# Side chains at the interface of a nanobody and Q6MZZ7

The target is the protein with UniProt accession Q6MZZ7.

Target sequence: TFKDETFPAADSSIGQKLLQEKRLSNVIWKRPQDLPGGPPHFILDDISRFDIQQGGAADCWFLAALGSLTQNPQYRQKILMVQSFSHQYAGIFRFRFWQCGQWVEVVIDDRLPVQGDKCLFVRPRHQNQEFWPCLLEKAYAKLLGSYSDLHYGFLEDALVDLTGGVITNIHLHSSPVDLVKAVKTATKAGSLITCATPSGPTDTAQAMENGLVSLHAYTVTGAEQIQYRRGWEEIISLWNPWGWGEAEWRGRWSDGSQEWEETCDPRKSQLHKKREDGEFWMSCQDFQQKFIAMFICSEI

Starting nanobody: QVQLVESGGGLVQPGGSLRLSCAASGFTSYPFHTYTLGWFRQAPGQGLEAVAAITHSGGRTYYADSVKGRFTISRDNSKNTLYLQMNSLRAEDTAVYYCAAHPYYSTYYTDAYDYWGQGTLVTVSS

This is the structural model for those sequences.
């Protein structure tokens, strides 16, 4: 099986920042077939943002963009290509990123850094053994230099690196924006949409009392006008790349909130899918107050 | 009130070097080490251009294509200071250079920056 000598299964590929910050030593690297849980898959069913679960790198800026990318079939096919752990498998995986005006292929071996039985960084969804997100994160780490170089990046870079597109930056505090129209228009165009929270009390991402994570990037997954009491409210849906839903918004329109029980909108069950998967709704008013920026990355 | 004060500008010959500094003070809401910082420039008759930006931790940097390989942004969080090392200067680098800061998630878009210095003039000419 292939061994990549330019991004080896060694501490140099992790990088000093994460080795020191996480106090890592003697990191073991394993191929997915050497992990417990049965035969590995590159893609098991269909590609979904819910296959992604952020691990030990602070790379939400990349994973939020990736979450949005999963809704665009052309970019999905461009980035992920057709690959498997069975057909013509040699421990080699390839991905494409946009670099300096052209698509660049990044080749990796499938050795992943692990601690015990678990991936140290992006993790396969438990029980599914689906590895495309882990391998894509490794490829992006190789492109940038190391897993440490994924630590707190610029949102714009990830969006461009995945698409080659043009970014519209909407500063949520500086002027009014019709969020529902903007999100619906961008979604219909296949654009990637991400957003970010401001700093919190420290220089690291932290779950806050309201359920949002400070210094963190989210995927924007939808926006709607919904019937509520004798009028309409505007709501926006977001996905947290942490994956499983322990840190989700707790305010208005959150999962289990009174607003969902009280709405008579006939789309209620379509919009409010009650699973702890990192996706949640909030009012657009709260969104504009709690978030600082929204980024729309559109095809040229 | 956050204040940003640039220094180190001046006249230099093509091919020369300058180091700009930006001293930051007046932080009441968030400490300096939580701010994303950037250098921006404006040549006469031109719009404002992002030159370089650095994340709050210093772990990631952004550079405009026109300056990659020649300019280096850095920060010293213990001294509340941002730096721009400018090497191999060219006539087209002539501009007023501004430092800027915002206490929110990292971006290099100019309209995201809340706090700006008064600028320091850099002139590259023989």
């Amino acid at each position: 099986t292939f061994k990549d000598e330019t991004f080896p299964a060694a501490d140099s590929s992790i990088g000093q920042k994460l080795l020191q910050e996480k106090r890592l030593s003697n990191v073991i690297w394993k191929r997915p077939q050497d992990l417990p849980g049965g035969p590995p898959h590159f893609i098991l069913d269909d590609i979904s943002r819910f296959d992604i679960q952020q691990g030990g790198a602070a790379d939400c800026w990349f994973l939020a963009a990736l979450g949005s990318l999963t809704q665009n079939p052309q970019y999905r096919q461009k980035i992920l290509m057709v690959q498997s752990f069975s057909h013509q498998y040699a421990g080699i995986f390839r991905f494409r990123f946009w670099q300096c005006g052209q698509w660049v292929e990044v080749v990796i071996d499938d050795r992943l850094p692990v601690q015990g039985d678990k991936c140290l960084f992006v993790r396969p969804r438990h029980q599914n053994q689906e590895f495309w997100p882990c391998l894509l994160e490794k490829a992006y780490a190789k492109l940038l230099g190391s897993y440490s170089d994924l630590h707190y990046g610029f949102l714009e870079d990830a969006l461009v690196d995945l698409t080659g597109g043009v970014i519209t930056n909407i500063h949520l505090h500086s002027s009014p924006v019709d969020l529902v129209k903007a999100v619906k228009t961008a979604t219909k165009a296949g654009s990637l949409i991400t957003c970010a929270t401001p700093s919190g009390p420290t220089d690291t991402a932290q779950a806050m009392e309201n359920g949002l994570v400070s210094l963190h990037a989210y995927t924007v997954t939808g926006a709607e006008q919904i019937q509520y009491r004798r009028g309409w409210e505007e709501i926006i849906s977001l996905w947290n790349p942490w994956g499983w839903g322990e840190a989700e918004w707790r305010g208005r329109w959150s999962d289990g909130s009174q607003e969902w029980e009280e709405t008579c909108d006939p789309r209620k069950s379509q919009l409010h899918k009650k699973r702890e998967d990192g996706e949640f709704w909030m009012s657009c008013q709260d969104f504009q107050q709690k978030f600082i920026a929204m980024f729309i990355c559109s095809e040229i | 009130q956050v204040q940003l004060v640039e220094s180190g500008g001046g006249l230099v010959q093509p091919g020369g070097s300058l180091r700009l500094s930006c001293a930051a003070s007046g932080f009441t809401s968030y400490p300096f080490h939580t701010y994303t910082l950037g250098w921006f420039r404006q040549a006469p008759g031109q719009g404002l251009e992002a030159v370089a930006a650095i994340t709050h931790s210093g772990g990631r940097t952004y550079y405009a294509d026109s300056v990659k390989g020649r300019f280096t942004i850095s920060r010293d969080n213990s001294k509340n200071t941002l730096y721009l090392q400018m090497n191999s200067l060219r006539a087209e680098d002539t501009a007023v250079y501004y430092c800027a800061a915002h206490p929110y998630y990292s971006t290099y878009y100019t309209d995201a920056y809340d706090y700006w210095g008064q600028g320091t003039l850099v002139t590259v000419s023989s």

All structures and binding effects described here come from computation, with nothing measured.

## CDR3 beside the target's Asn169 and His171

The first trial puts asparagine in place of the binder's Ala112 (numbering is sequential along each chain). The predicted outcome is a loss of affinity. Alanine only grazes the target's His171, and with asparagine the binder has no reliable placement on the target, so contacts cannot explain the loss. The starting design remains the parent, the best design so far, on which the next edit is made.

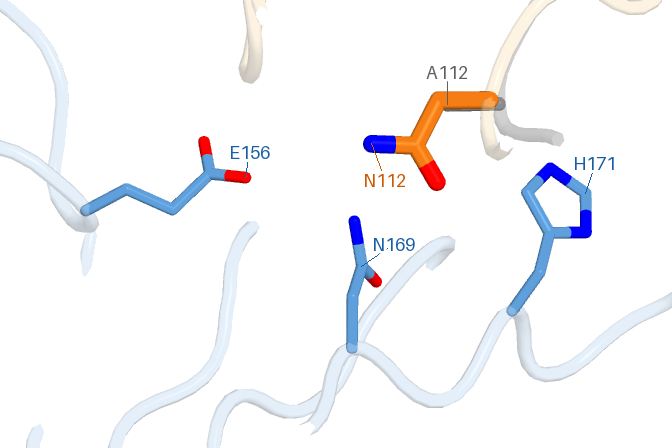
Asparagine (orange) in place of Ala112 (gray), with the target's Glu156, Asn169 and His171 in blue. Dashes in these pictures mark polar contacts in a single prediction; the text follows the consensus of the predictions, so the two can differ.

If glutamine goes in place of Ala112, binding is expected to stay about level. Glutamine hydrogen-bonds to the target's Asn169 and rests against His171, while CDR1 gains contacts along the target's loop from Ser199 to Thr202. A polar group must shed water to make a hydrogen bond, which may offset the benefit. The edit is not kept.

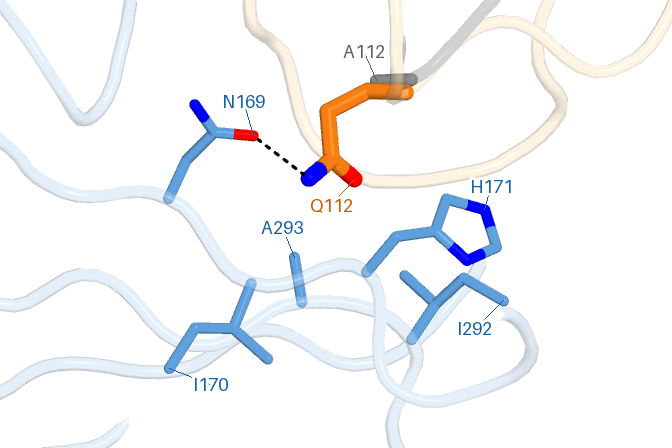
Glutamine in place of Ala112, with the target's Asn169, Ile170, His171 and Ala293.

When methionine is modeled in place of Ala112, the complex is stabilized. Where alanine hardly reaches the target, methionine lies against its Asn169, Ile170, His171 and Ala293, and the binder's Asp114 gains a hydrogen bond to His171. Together, the variants suggest that this patch rewards a side chain that is both long and nonpolar. Met112 joins the parent.

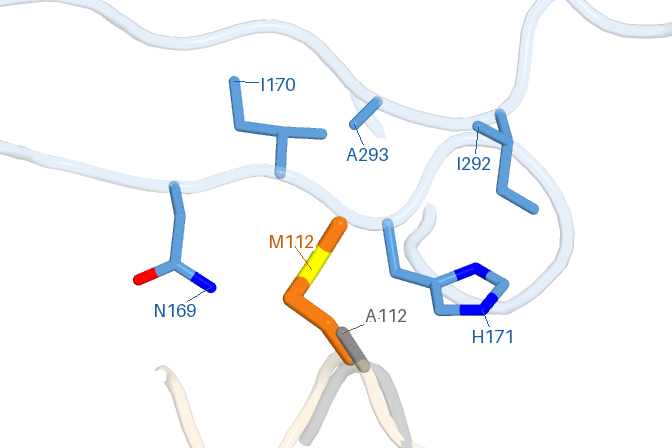
Methionine in place of Ala112, with the target's Asn169, Ile170, His171 and Ala293.

## CDR1 and CDR3 around the target's Pro198, Pro201 and Asn169

The next trial puts asparagine in place of Pro31 in CDR1, and the prediction is weaker binding. Proline brushes the target's Pro201, whereas asparagine holds no lasting contact, and other binder residues trade partners. Proline restricts the backbone, so its value may lie in shaping the loop. The parent keeps it.

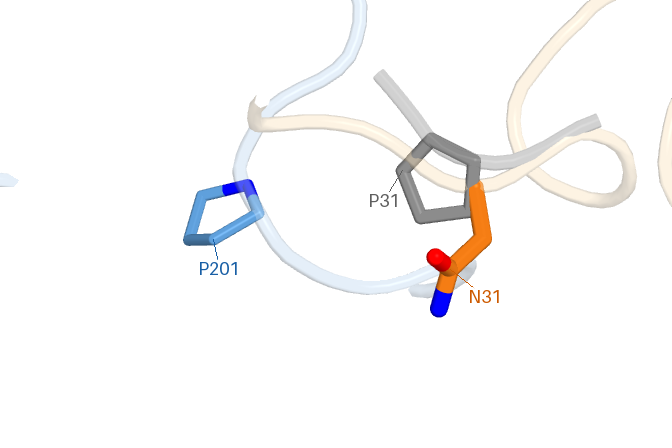
Asparagine in place of Pro31, with the target's Pro201.

If isoleucine stands in place of Asp111 in CDR3, predicted binding falls steeply. Aspartate hydrogen-bonds to the target's Asn169, which a hydrocarbon side chain cannot do. Losing that bond is a plausible cause, though the modeled complex is too uncertain to confirm it. Asp111 stays.

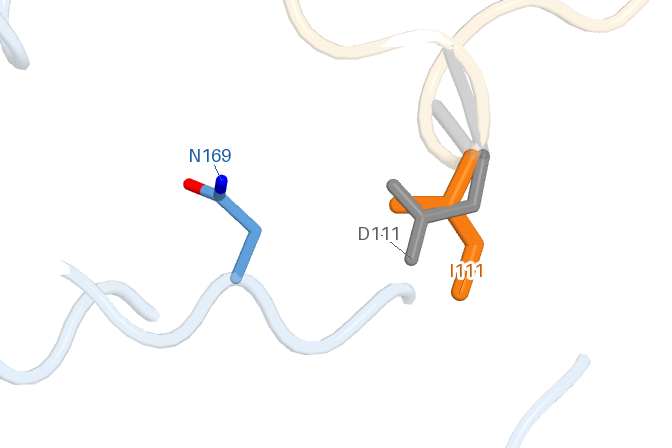
Isoleucine in place of Asp111, with the target's Asn169.

When glutamate is modeled in place of the binder's Tyr104, the complex is strongly destabilized. The tyrosine leans on the target's Pro198 and Ile292, while the variant finds no dependable binding position. A negative charge is probably costly beside these nonpolar residues, and the edit is dropped.

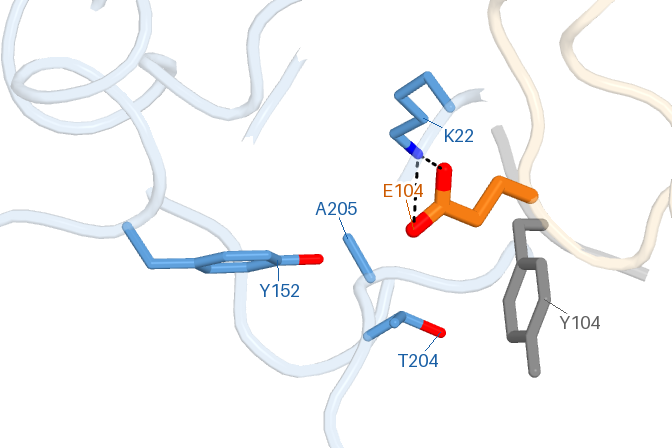
Glutamate in place of Tyr104, with the parent overlaid on the new pose and the target's Lys22, Tyr152, Thr204 and Ala205 drawn.

For histidine in place of the binder's Tyr105, the predicted outcome is a large loss of affinity. Tyrosine nestles among the target's Trp61, Leu155, Ala196 and Leu215. The variant gives no trustworthy structure to inspect, but its smaller, more polar ring likely suits that hydrophobic pocket poorly. Tyr105 remains.

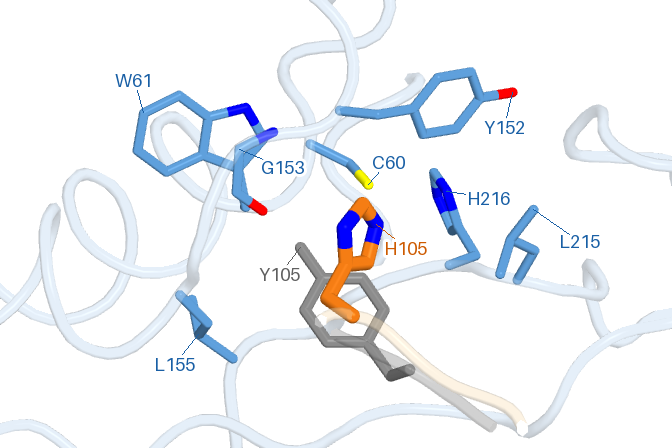
Histidine in place of Tyr105, with target residues including Trp61, Tyr152, Leu155 and Leu215.

If glycine goes in place of Tyr104, binding is predicted to rise. The ring's contacts with the target's Pro198 and Ile292 disappear, and the glycine backbone hydrogen-bonds to the target's Ser199. The binder's His102 now meets the target's Ile292, and Met112 extends to the target's Phe295. Since the ring is dispensable, the glutamate result probably reflects what glutamate adds, whereas glycine may give the loop room to settle. Gly104 is carried forward with Met112.

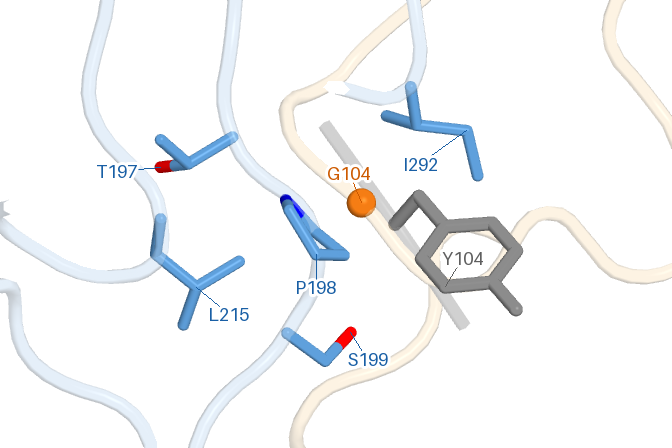
Glycine in place of Tyr104, with the target's Pro198, Ser199 and Ile292.

## CDR2 and CDR3 at the target's Phe154

Modeling tryptophan in place of Ile54 in CDR2 greatly destabilizes the complex. Isoleucine makes only glancing contact with the target's Phe154, and the variant cannot be placed with confidence. So light a contact does not explain the loss, but the bulky ring may disturb CDR2, whose Ala53 and Thr55 both touch Phe154. The parent is unchanged.

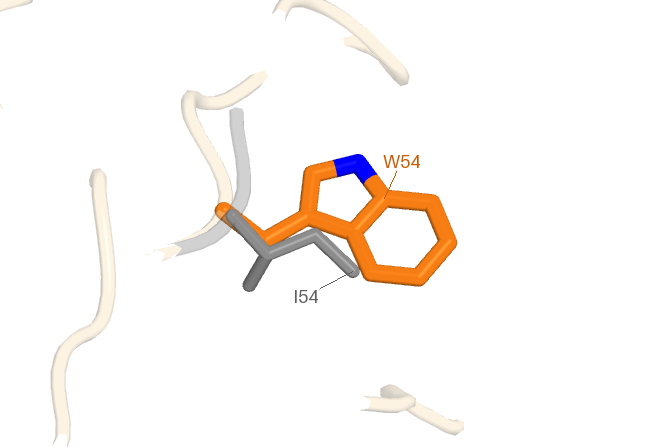
Tryptophan in place of Ile54, with the parent overlaid on the new pose and no target residue near enough to draw.

With valine in place of Ser106 in CDR3, the predicted outcome is essentially unchanged affinity. Serine touches the target's Phe154 and forms a backbone-to-backbone hydrogen bond with Leu155. Valine contacts the target's Gly153 and Phe154 but lacks that bond, and the binder's Tyr108 loses its backbone bond to the target's Glu156. New contacts, including some from the binder's Tyr105, seem to balance these losses. Valine is not adopted.

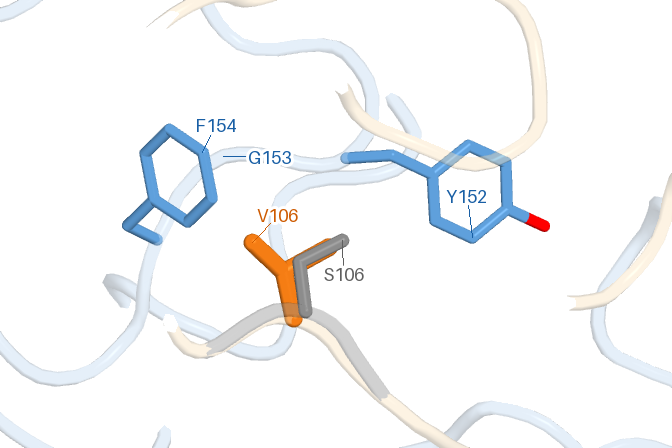
Valine in place of Ser106, with the target's Tyr152, Gly153 and Phe154.

If glycine is used in place of Ser106, predicted binding goes up sharply. Glycine gives up the contact with the target's Phe154 but preserves the backbone bond to Leu155, and the binder's Tyr105 gains a hydrogen bond to the backbone of the target's Ala58. Backbone fit appears to matter more here than side-chain packing, and glycine's flexibility may help seat the neighboring tyrosine. Gly106 enters the parent.

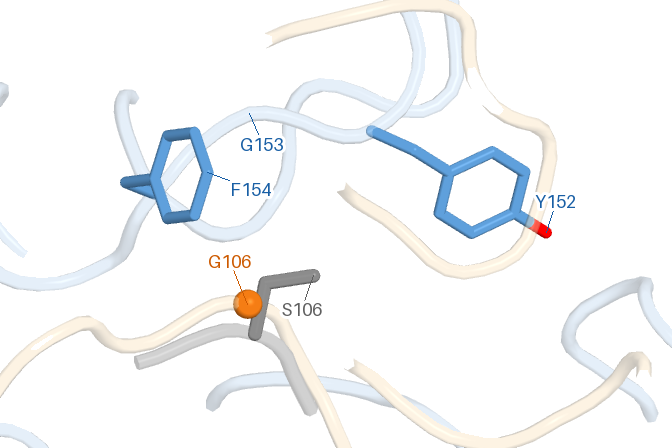
Glycine in place of Ser106, with the target's Tyr152, Gly153 and Phe154.

## CDR1 on the target's Ser199 loop

When tryptophan is modeled in place of Pro31, the complex is destabilized. In this parent, proline sits against the target's Pro201, which tryptophan only skims despite its size. Although contacts appear elsewhere, the binder's Tyr30 loses its packing with the target's Ser199, and Pro103 loses a backbone hydrogen bond to that serine. As with asparagine, the loop may miss proline's rigidity. Pro31 stays.

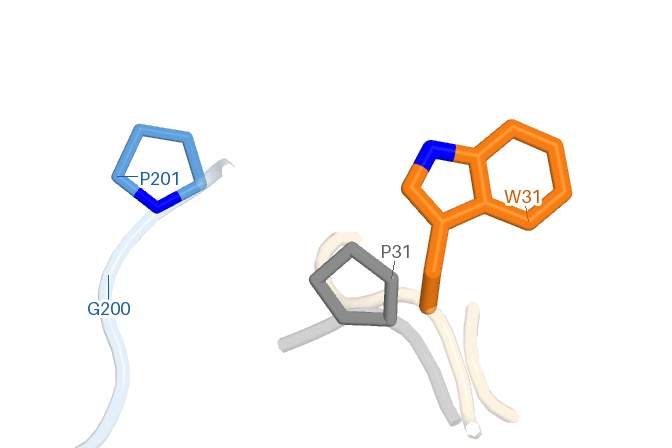
Tryptophan in place of Pro31, with the target's Gly200 and Pro201.

## The target's acidic Glu156 and Asp157

The next trial puts threonine in place of the binder's Tyr108, and predicted affinity is about the same. Tyrosine lies across the target's Phe154, Glu156 and Asp157 and hydrogen-bonds to Asp157. Threonine retains the Phe154 contact and the backbone bond to Glu156, and directs its hydroxyl to Glu156. Exchanging one acidic partner for another appears to be an even trade. The parent keeps tyrosine.

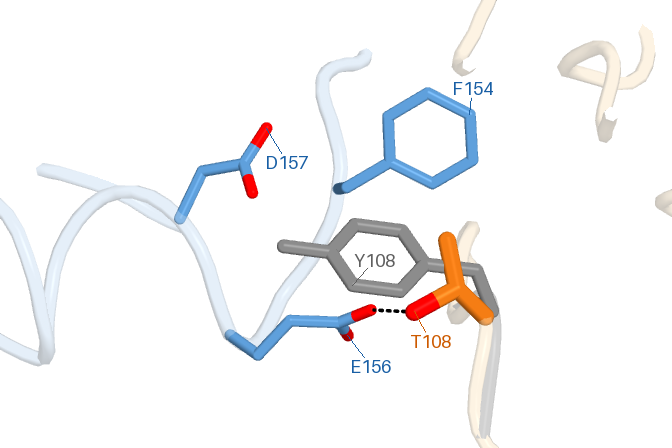
Threonine in place of Tyr108, with the target's Phe154, Glu156 and Asp157.

If tyrosine goes in place of Arg60 in CDR2, binding is expected to go down. Both side chains touch the target's Gly153 and Phe154 and hydrogen-bond to the backbone of Asp149, but only arginine forms a salt bridge with Asp157. The missing charge pair is the likely cause, although the binder's Tyr105 also loses its bond to the target's Ala58. Arg60 is retained.

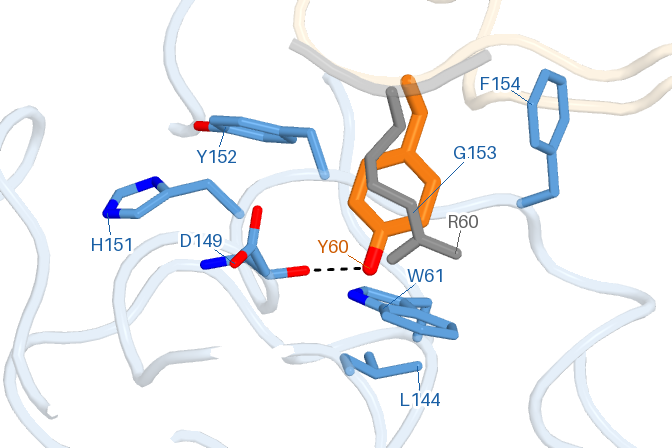
Tyrosine in place of Arg60, with target residues including Asp149, Gly153 and Phe154.

## The whole interface

The best design overall has glycine in place of Tyr104, glycine in place of Ser106 and methionine in place of Ala112. It is predicted to bind far better than the start, and its interface is modeled with confidence.

Final nanobody: QVQLVESGGGLVQPGGSLRLSCAASGFTSYPFHTYTLGWFRQAPGQGLEAVAAITHSGGRTYYADSVKGRFTISRDNSKNTLYLQMNSLRAEDTAVYYCAAHPGYGTYYTDMYDYWGQGTLVTVSS

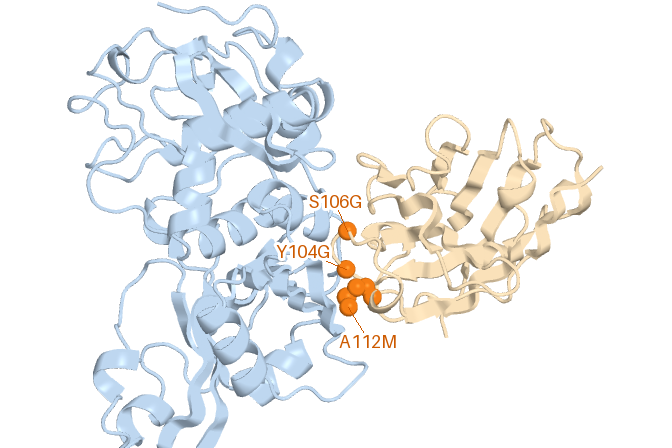
The final complex, with the target in pale blue, the binder in pale orange and the changed side chains as orange spheres.

The predictions favor a binder whose CDR3 sets a large aromatic residue, Tyr105, among the target's Trp61, Leu155 and Leu215, flanked by glycines whose backbones bond to the target's Ser199 and Leu155. They also favor a long nonpolar side chain at binder position 112, a positive charge at 60 facing the target's Asp157, a hydrogen-bonding aspartate at 111 and proline at 31. CDR2 and position 108 cover the target's Phe154, with tyrosine and threonine serving about equally at 108.

The same predictions argue against glutamate at 104, histidine at 105, tryptophan at 54, tyrosine at 60, isoleucine at 111, asparagine at 112, and asparagine or tryptophan at 31. Extra side-chain contact alone is a poor guide: this target appears to want more reach near its His171, but less bulk on either side of the binder's Tyr105.